# Substitutions in a nanobody modeled against a Bacillota poly(A) polymerase

## The starting complex

The target was a poly(A) polymerase sequence from Bacillota, possibly a single domain of the protein, and the binder was a 119-residue nanobody. All structures were computed, and every effect on binding is a prediction drawn from them, not a measurement.

Target sequence: MKVQKKLKRKIEPVHFLKAVNRCKGEVVLTTLEGDCLNLKSTLSRYIFAVNVEQKEFPKSEVCFEEGDYDFIREYLI

Starting nanobody: QVQLVESGGGLVQAGGSLRLSCAASGYTSSIAARGWYRQAPGKERELVAGILDRSGATYYADSVKGRFTISRDNAKNTVYLQMNSLKPEDTAVYYCAAADRERPNLYYWGQGTQVTVSS

The predicted pose of the binder on its target:
């Protein structure tokens, strides 16, 4: 079952992406501008990591499988 | 499905410039991001630059920062790689790639274009 929660404003992207690696399902970030970043895709991960520290992704939402919540909950609102 | 067609590769002297193009056709709505990878002989393919399809947020590898610029022309469904101040170390086959919106391992790839930088 897929769940959607907001990403915290200040996160450490390398730590978050390591936590994403522990998830069994897909982890997809959607920006207000409509970008769709699959955080298990190498290209999307690198773009995400550089830009999230510069606050390029305000109000982004993260969609993931409910069973993966405990891996990433500390990064979500 | 998506097809990517690269152009603009060639032979150039060190310090010179080239502009690569990658035109996308087909189901381009499935594209979330596009990028350029390169592979030199005997080396692993590496991500050089990337750009998101909506916001235009970018990534550059440290080895090319300040010299290469990725850009897009939405009307032509085309992304570009402007390569300035080229060095012999930039010699490689350059591949355009597009990441699928939903599936993390599904990439669409171009055929590759050779860039050779002579000293």

Residues are numbered sequentially along each chain, not by an antibody scheme. The nanobody sat across a target helix running from Thr42 to Asn51 and a neighboring strand running from Gly34 to Asn38. Its CDR1 residue Ala33, framework residue Leu47 and CDR3 residue Tyr107 gathered around target Leu43. In CDR2, Tyr59 lay along the helix, Leu52 reached both helix and strand, and Arg54 and Ser55 hydrogen-bonded to target Asp35. Arg101 and Pro104 of CDR3 met the target around Cys36 and Asn38.

Each variant was made from, and compared with, the best design up to that point, called the template. All substitutions are in the nanobody.

## CDR2 and the adjoining loops

T58S, in CDR2, ranked about level with the starting design and was not retained. Serine made the same hydrogen bond to target Asn51 as threonine. That bond came from the nanobody backbone, which probably explains why losing a side-chain methyl group mattered little.

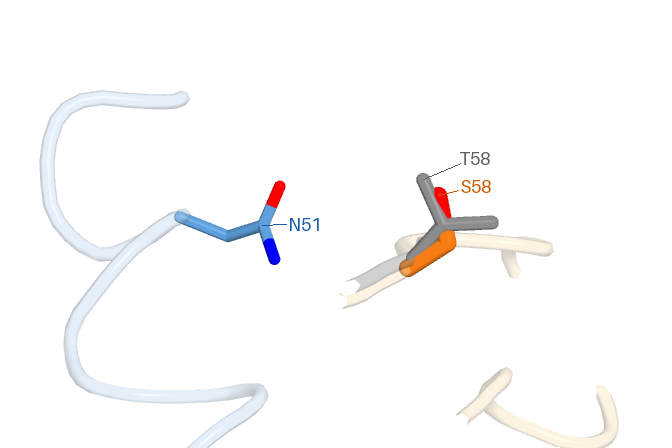
T58S beside target Asn51, with the old side chain in gray, the new one in orange and target residues in blue. In every panel, a dashed line is a polar contact in that particular model; the text goes by what most predictions agree on, which may be fewer bonds.

L52Q/R54G/Y107S ranked far lower. In the template, Leu52 had contacted target Asp35, Leu37, Ile47 and Phe57, Arg54 had lain against target Gly34 and Asp35, and Tyr107 had hydrogen-bonded to the target from Ser41 to Leu43. The variant could not be placed reliably on the target, so its contacts were unknown, and no single substitution could be blamed.

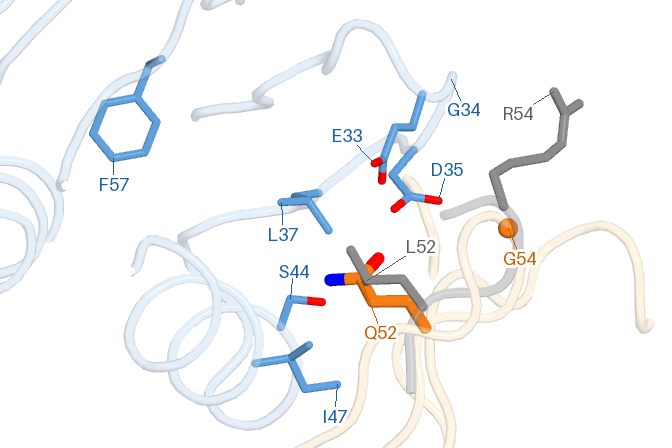
L52Q and R54G, shown with target Glu33, Asp35, Leu37 and Ile47.

A33S/D53R/A57L was predicted to stabilize the complex and became the template. In CDR2, Ala57 had only grazed the target, whereas Leu57 rested against target Asn51 and Phe57. Ser33 touched target Leu43 more lightly than alanine had. Position 53 stayed at the margin of target Asp35, but now carried a positive charge in place of a negative one. Added nonpolar contact and relief of charge repulsion were both plausible causes, and the variant did not separate them.

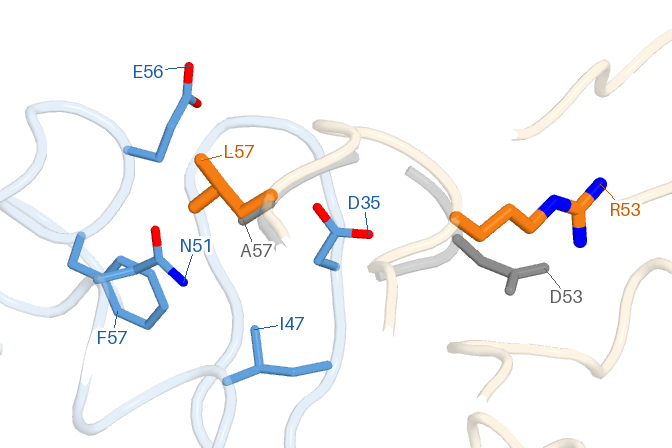
A57L and D53R near target Asp35, Asn51 and Phe57.

## CDR3 at the edge of the site

The predicted effect of P104R was neutral, and proline was kept. Pro104 had contacted target Glu26 and Asn38. Arginine formed a salt bridge with Glu26 and hydrogen bonds to the target backbone at Lys24 and Gly25, but it left Asn38 and approached the like charge of target Lys40. These gains and costs may have canceled.

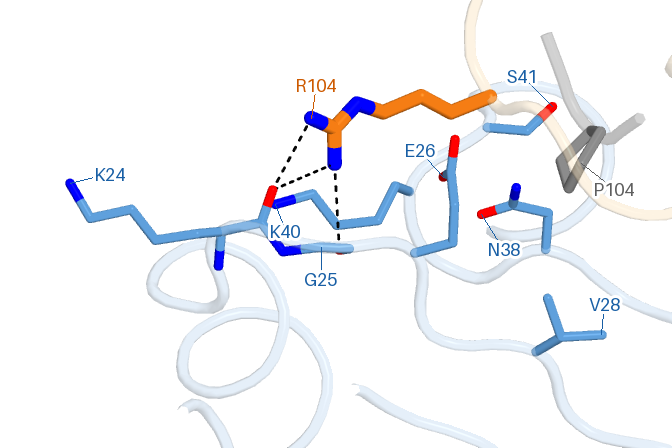
P104R among target Lys24, Gly25, Glu26, Asn38 and Lys40.

## Between the target helix and strand

L52M was expected to be a weaker binder than the template. Methionine met the same target residues as leucine, namely Asp35, Leu37 and Ile47, so the contacts alone did not explain the result. A flexible, unbranched chain may have fitted this largely nonpolar site less well.

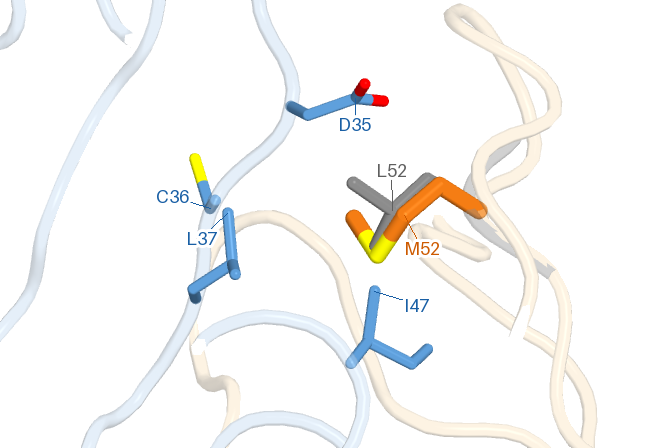
L52M with target Asp35, Leu37 and Ile47.

L52F also ranked lower. The ring kept leucine's partners and extended to target Ser44 and Phe57, while nanobody Ala99 came against target Leu43. Touching more of the target brought no benefit, which suggested that shape mattered more at position 52 than nonpolar bulk.

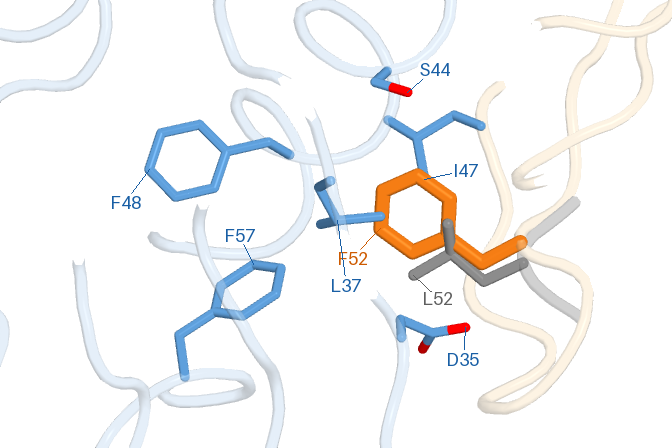
L52F with target Leu37, Ser44, Ile47 and Phe57.

R34G/I51L/P104V, spread over all three CDRs, was computed to be unfavorable. Positions 34 and 51 only brushed target Leu43 and Ile47, respectively, before and after, and Val104 kept proline's contacts with target Glu26 and Asn38. The interface offered no clear explanation, although glycine in place of arginine and the loss of a proline could each have loosened the nanobody.

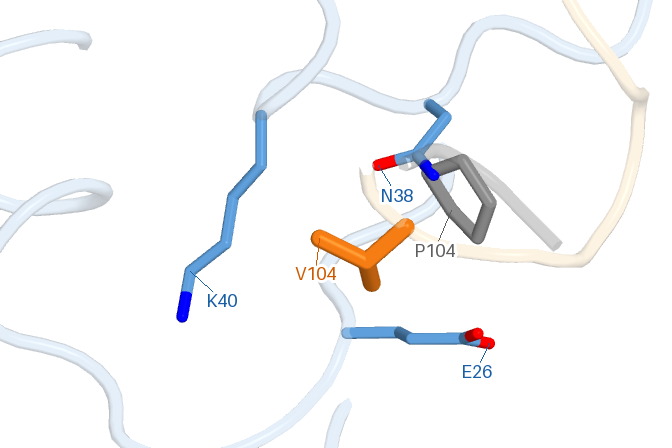
P104V near target Glu26 and Asn38, with the old binder laid onto the new pose.

For G50E/L52Q/Y59N, all in CDR2, the predicted effect was strongly negative, and no dependable binding arrangement emerged. Gly50 had sat just within reach of target Leu43 and Ile47, Leu52 had contacted Leu37 and Ile47, and Tyr59 had covered Tyr46, Ile47 and Val50. Presenting charged and polar groups to this hydrophobic surface was a likely cause, though the individual effects were unresolved.

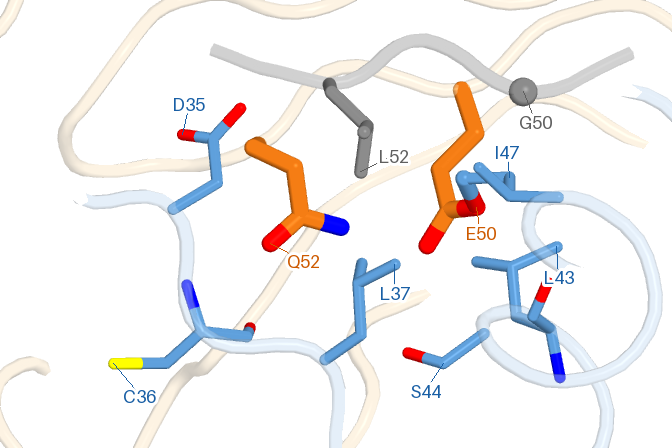
L52Q and G50E, shown with target Leu37, Leu43 and Ile47.

G50A was predicted to destabilize the complex. The added methyl group turned glycine's glancing approach to target Leu43 and Ile47 into direct contact, and nanobody Ala99 and Pro104 gained contacts with target Leu43 and Ser41, respectively. The helix may have needed the space that glycine left open.

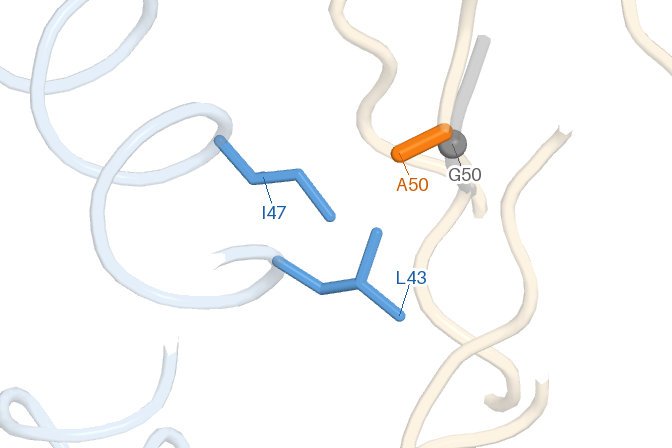
G50A facing target Leu43 and Ile47.

G35L, in CDR1, was expected to be a much weaker binder. Leucine pressed against target Leu43, which glycine had scarcely reached. Elsewhere, nanobody Leu47, Arg101 and Pro104 lost their respective contacts with target Tyr46, Cys36 and Glu26. Such scattered losses suggested that the added bulk had shifted the nanobody on the target.

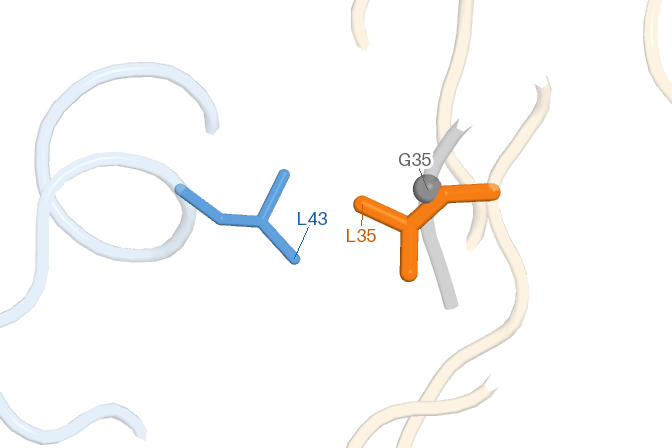
G35L facing target Leu43.

L52R ranked far below the template. Arginine still contacted target Leu37 and Ile47, and it added a salt bridge with Asp35 and hydrogen bonds to Ser44 and the Cys36 backbone. However, the backbone hydrogen bonds from nanobody Arg54 and Ser55 to Asp35 disappeared. The long, charged side chain apparently fitted only at the expense of the pairing between CDR2 and the strand.

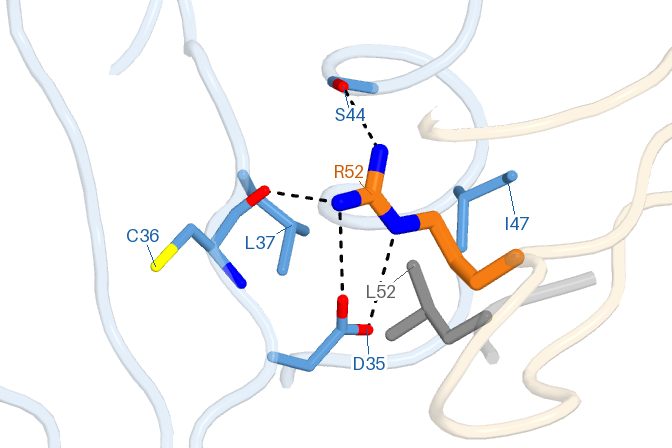
L52R with target Asp35, Cys36, Leu37, Ser44 and Ile47.

## CDR3 and the start of the helix

A99D was computed to be favorable and was carried into the template. Alanine had made only marginal contact with target Leu43, whereas aspartate hydrogen-bonded to target Ser41 and Ser44. Nanobody Ser33 also gained a bond to Ser44 and Arg53 a backbone bond to target Asp35, while Pro104 left target Asn38. A short carboxylate is a good acceptor for serine hydroxyls and suits the partial positive charge at a helix's amino terminus, which probably accounted for the gain.

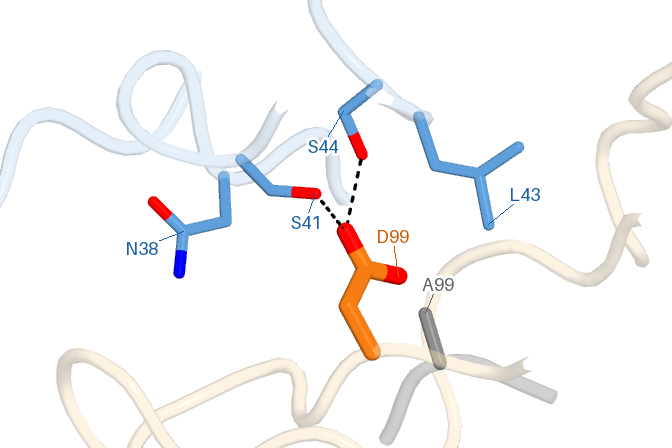
A99D near target Ser41, Leu43 and Ser44.

Y107S ranked higher still and was retained. By this stage Tyr107 merely rested against target Ser41, and serine made no persistent target contact. The new bonds from Ser33 and Arg53 were lost, but nanobody Ala32 reached target Cys36, and Pro104 gained contact with target Val28 and a backbone hydrogen bond to Asn38. The benefit therefore seemed indirect, with removal of the ring perhaps letting CDR3 settle against the strands.

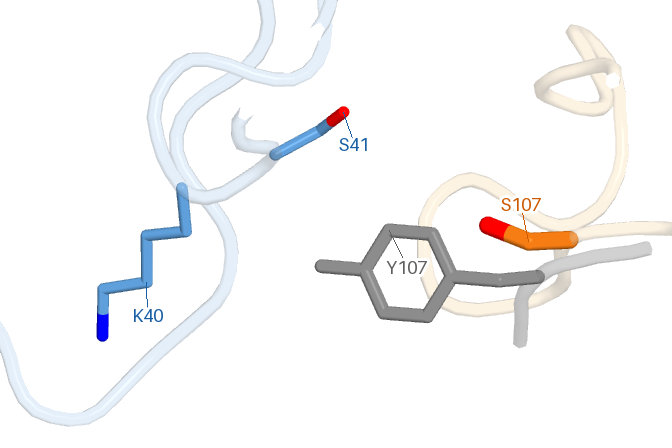
Y107S near target Lys40 and Ser41.

R53H/P104N/N105K left the ranking essentially unchanged and was not adopted. Position 53 remained peripheral to target Asp35. Asn104 kept the backbone bond to target Asn38 and the contact with Glu26, but not that with Val28. Lys105 gave up asparagine's hydrogen bond to target Glu26 and formed no salt bridge in its place. This edge of the interface appeared tolerant, although opposing effects could have been hidden.

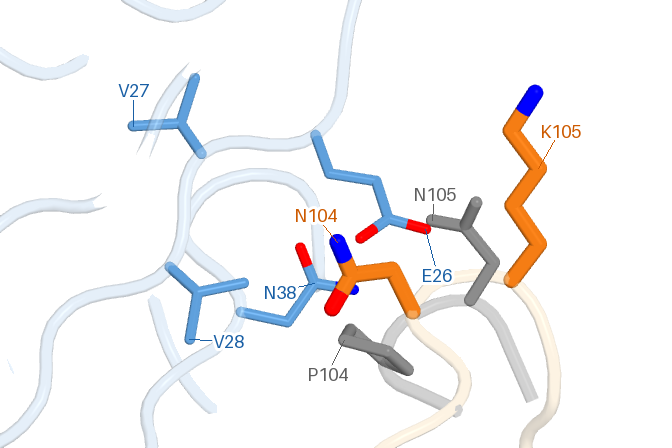
P104N and N105K near target Glu26, Val28 and Asn38.

## CDR1 and CDR2 across the helix and strand

S55R/T58Y/Y59G was predicted to destabilize the complex severely. Arg55 formed salt bridges with target Glu33 and Glu56 but lost serine's side-chain hydrogen bond to Asp35. Tyr58 preserved the backbone bond to target Asn51. Gly59 left target Tyr46, Ile47 and Val50 largely uncovered, and nanobody Ala32 and Ser33 lost their contacts. Exposed salt bridges may have been poor compensation for aromatic packing, but the substitutions were not tested separately.

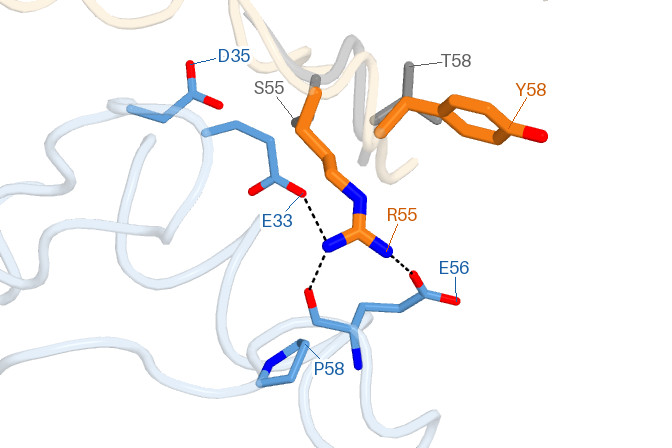
S55R and T58Y, shown with target Glu33, Asp35 and Glu56.

The CDR1 variant S33H/R34I/G35N was computed to be highly unfavorable. His33 kept serine's contact with target Leu43 and added a hydrogen bond to Ser44, Ile34 lost arginine's faint contact with Leu43, and Asn35 came against Leu43. Nanobody Ala32 left target Cys36, and Pro104 left Val28 and lost its bond to Asn38. As with G35L, filling position 35 coincided with distant losses, consistent with crowding, though the other substitutions may have contributed.

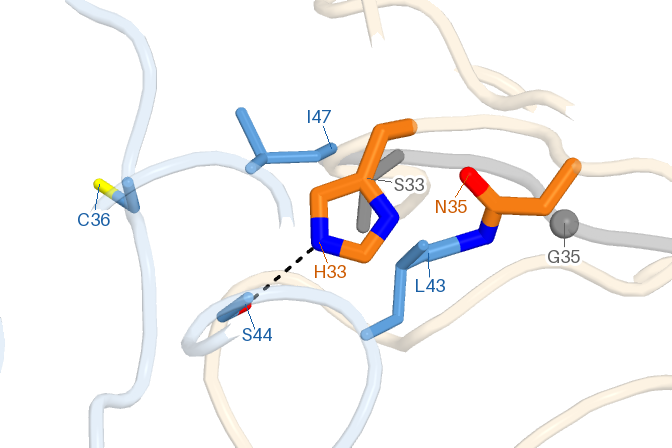
S33H and G35N near target Leu43 and Ser44.

R54E was computed to be neutral, and arginine stayed. Glutamate lost the hydrogen bond to the backbone of target Glu33 but kept the contacts with Gly34 and Asp35, including its own backbone bond to Asp35. That a charge reversal was tolerated beside acidic residues suggested that position 54 worked mainly through its main chain.

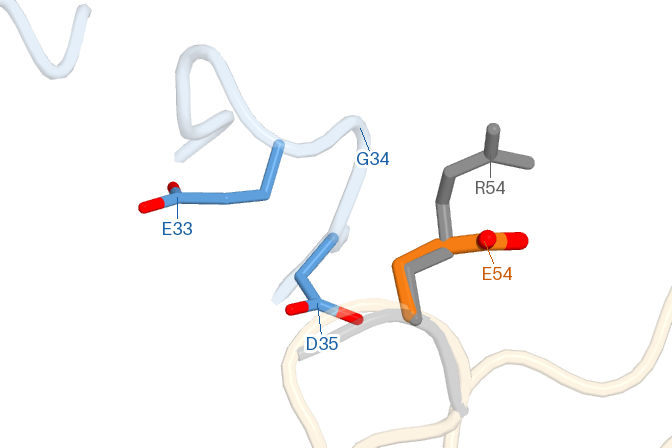
R54E beside target Glu33, Gly34 and Asp35.

L52Y/R54N/Y59M ranked much lower. Tyr52 extended beyond leucine's partners to target Phe57 and hydrogen-bonded to the target backbone at Ser44 and Phe48. Asn54 kept the backbone bond to target Asp35, while Met59 retained target Ile47 and Val50 but lost Tyr46. Nanobody Ala32 and Pro104 also lost contacts. Given the results for L52F and R54E, positions 52 and 59 were the likelier sources of the penalty.

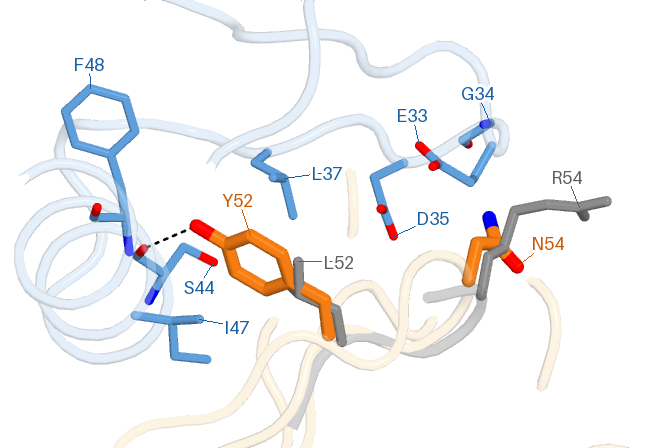
L52Y and R54N with target Gly34, Asp35, Ser44, Phe48 and Phe57.

R34Y had no appreciable predicted effect and was not kept. Tyrosine, like arginine, only skimmed target Leu43, suggesting that this CDR1 side chain contributed little directly. Nanobody Ala32 and Asn105 lost contact with target Cys36 and Glu26, respectively, without evident cost.

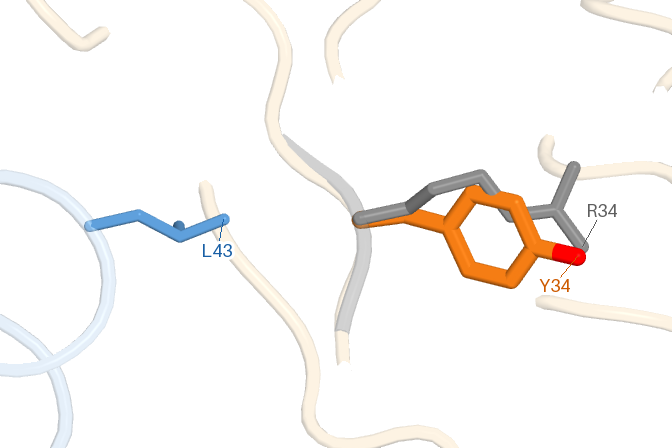
R34Y near target Leu43.

## The final design and what the target favors

The best design carried A33S/D53R/A57L/A99D/Y107S. It ranked far higher than the starting nanobody, and its interface was predicted with confidence.

Final nanobody: QVQLVESGGGLVQAGGSLRLSCAASGYTSSIASRGWYRQAPGKERELVAGILRRSGLTYYADSVKGRFTISRDNAKNTVYLQMNSLKPEDTAVYYCAADDRERPNLSYWGQGTQVTVSS

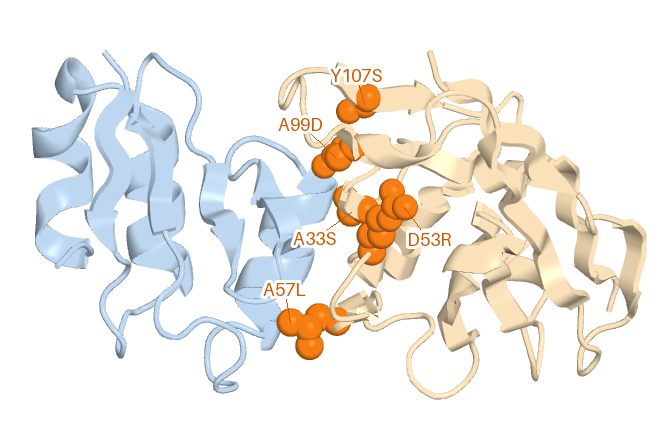
The whole final complex, with the target in pale blue, the nanobody in pale orange and side chains that differ from the start as orange spheres.

The predictions favored a closely fitted nonpolar center over target Leu37, Leu43, Tyr46, Ile47 and Val50. Nanobody position 52 was best served by leucine, since methionine, phenylalanine and arginine each ranked lower. Glycine was preferred at positions 35 and 50, apparently to leave room for the helix. Leu47 and Tyr59 covered that helix, and every variant lacking Tyr59 ranked far lower, although all carried other substitutions. Leu57 extended the packing to target Phe57, but its benefit could not be separated from those of Ser33 and Arg53.

Around this center, the models favored short-range hydrogen bonds: Asp99 to target Ser41 and Ser44, Ser55 and the backbone of position 54 to target Asp35, and the backbone of position 58 to target Asn51. Once Asp99 was present, a small serine was preferred to tyrosine at position 107. Positions 34, 54, 58 and 104 each accepted another side chain without predicted gain or loss.

The predictions argued against added bulk facing target Leu43 and Ile47, against charge at position 52, and against changes that pulled CDR2 away from target Asp35. Extra contacts were not enough in themselves, as no variant that introduced a salt bridge ranked above its template.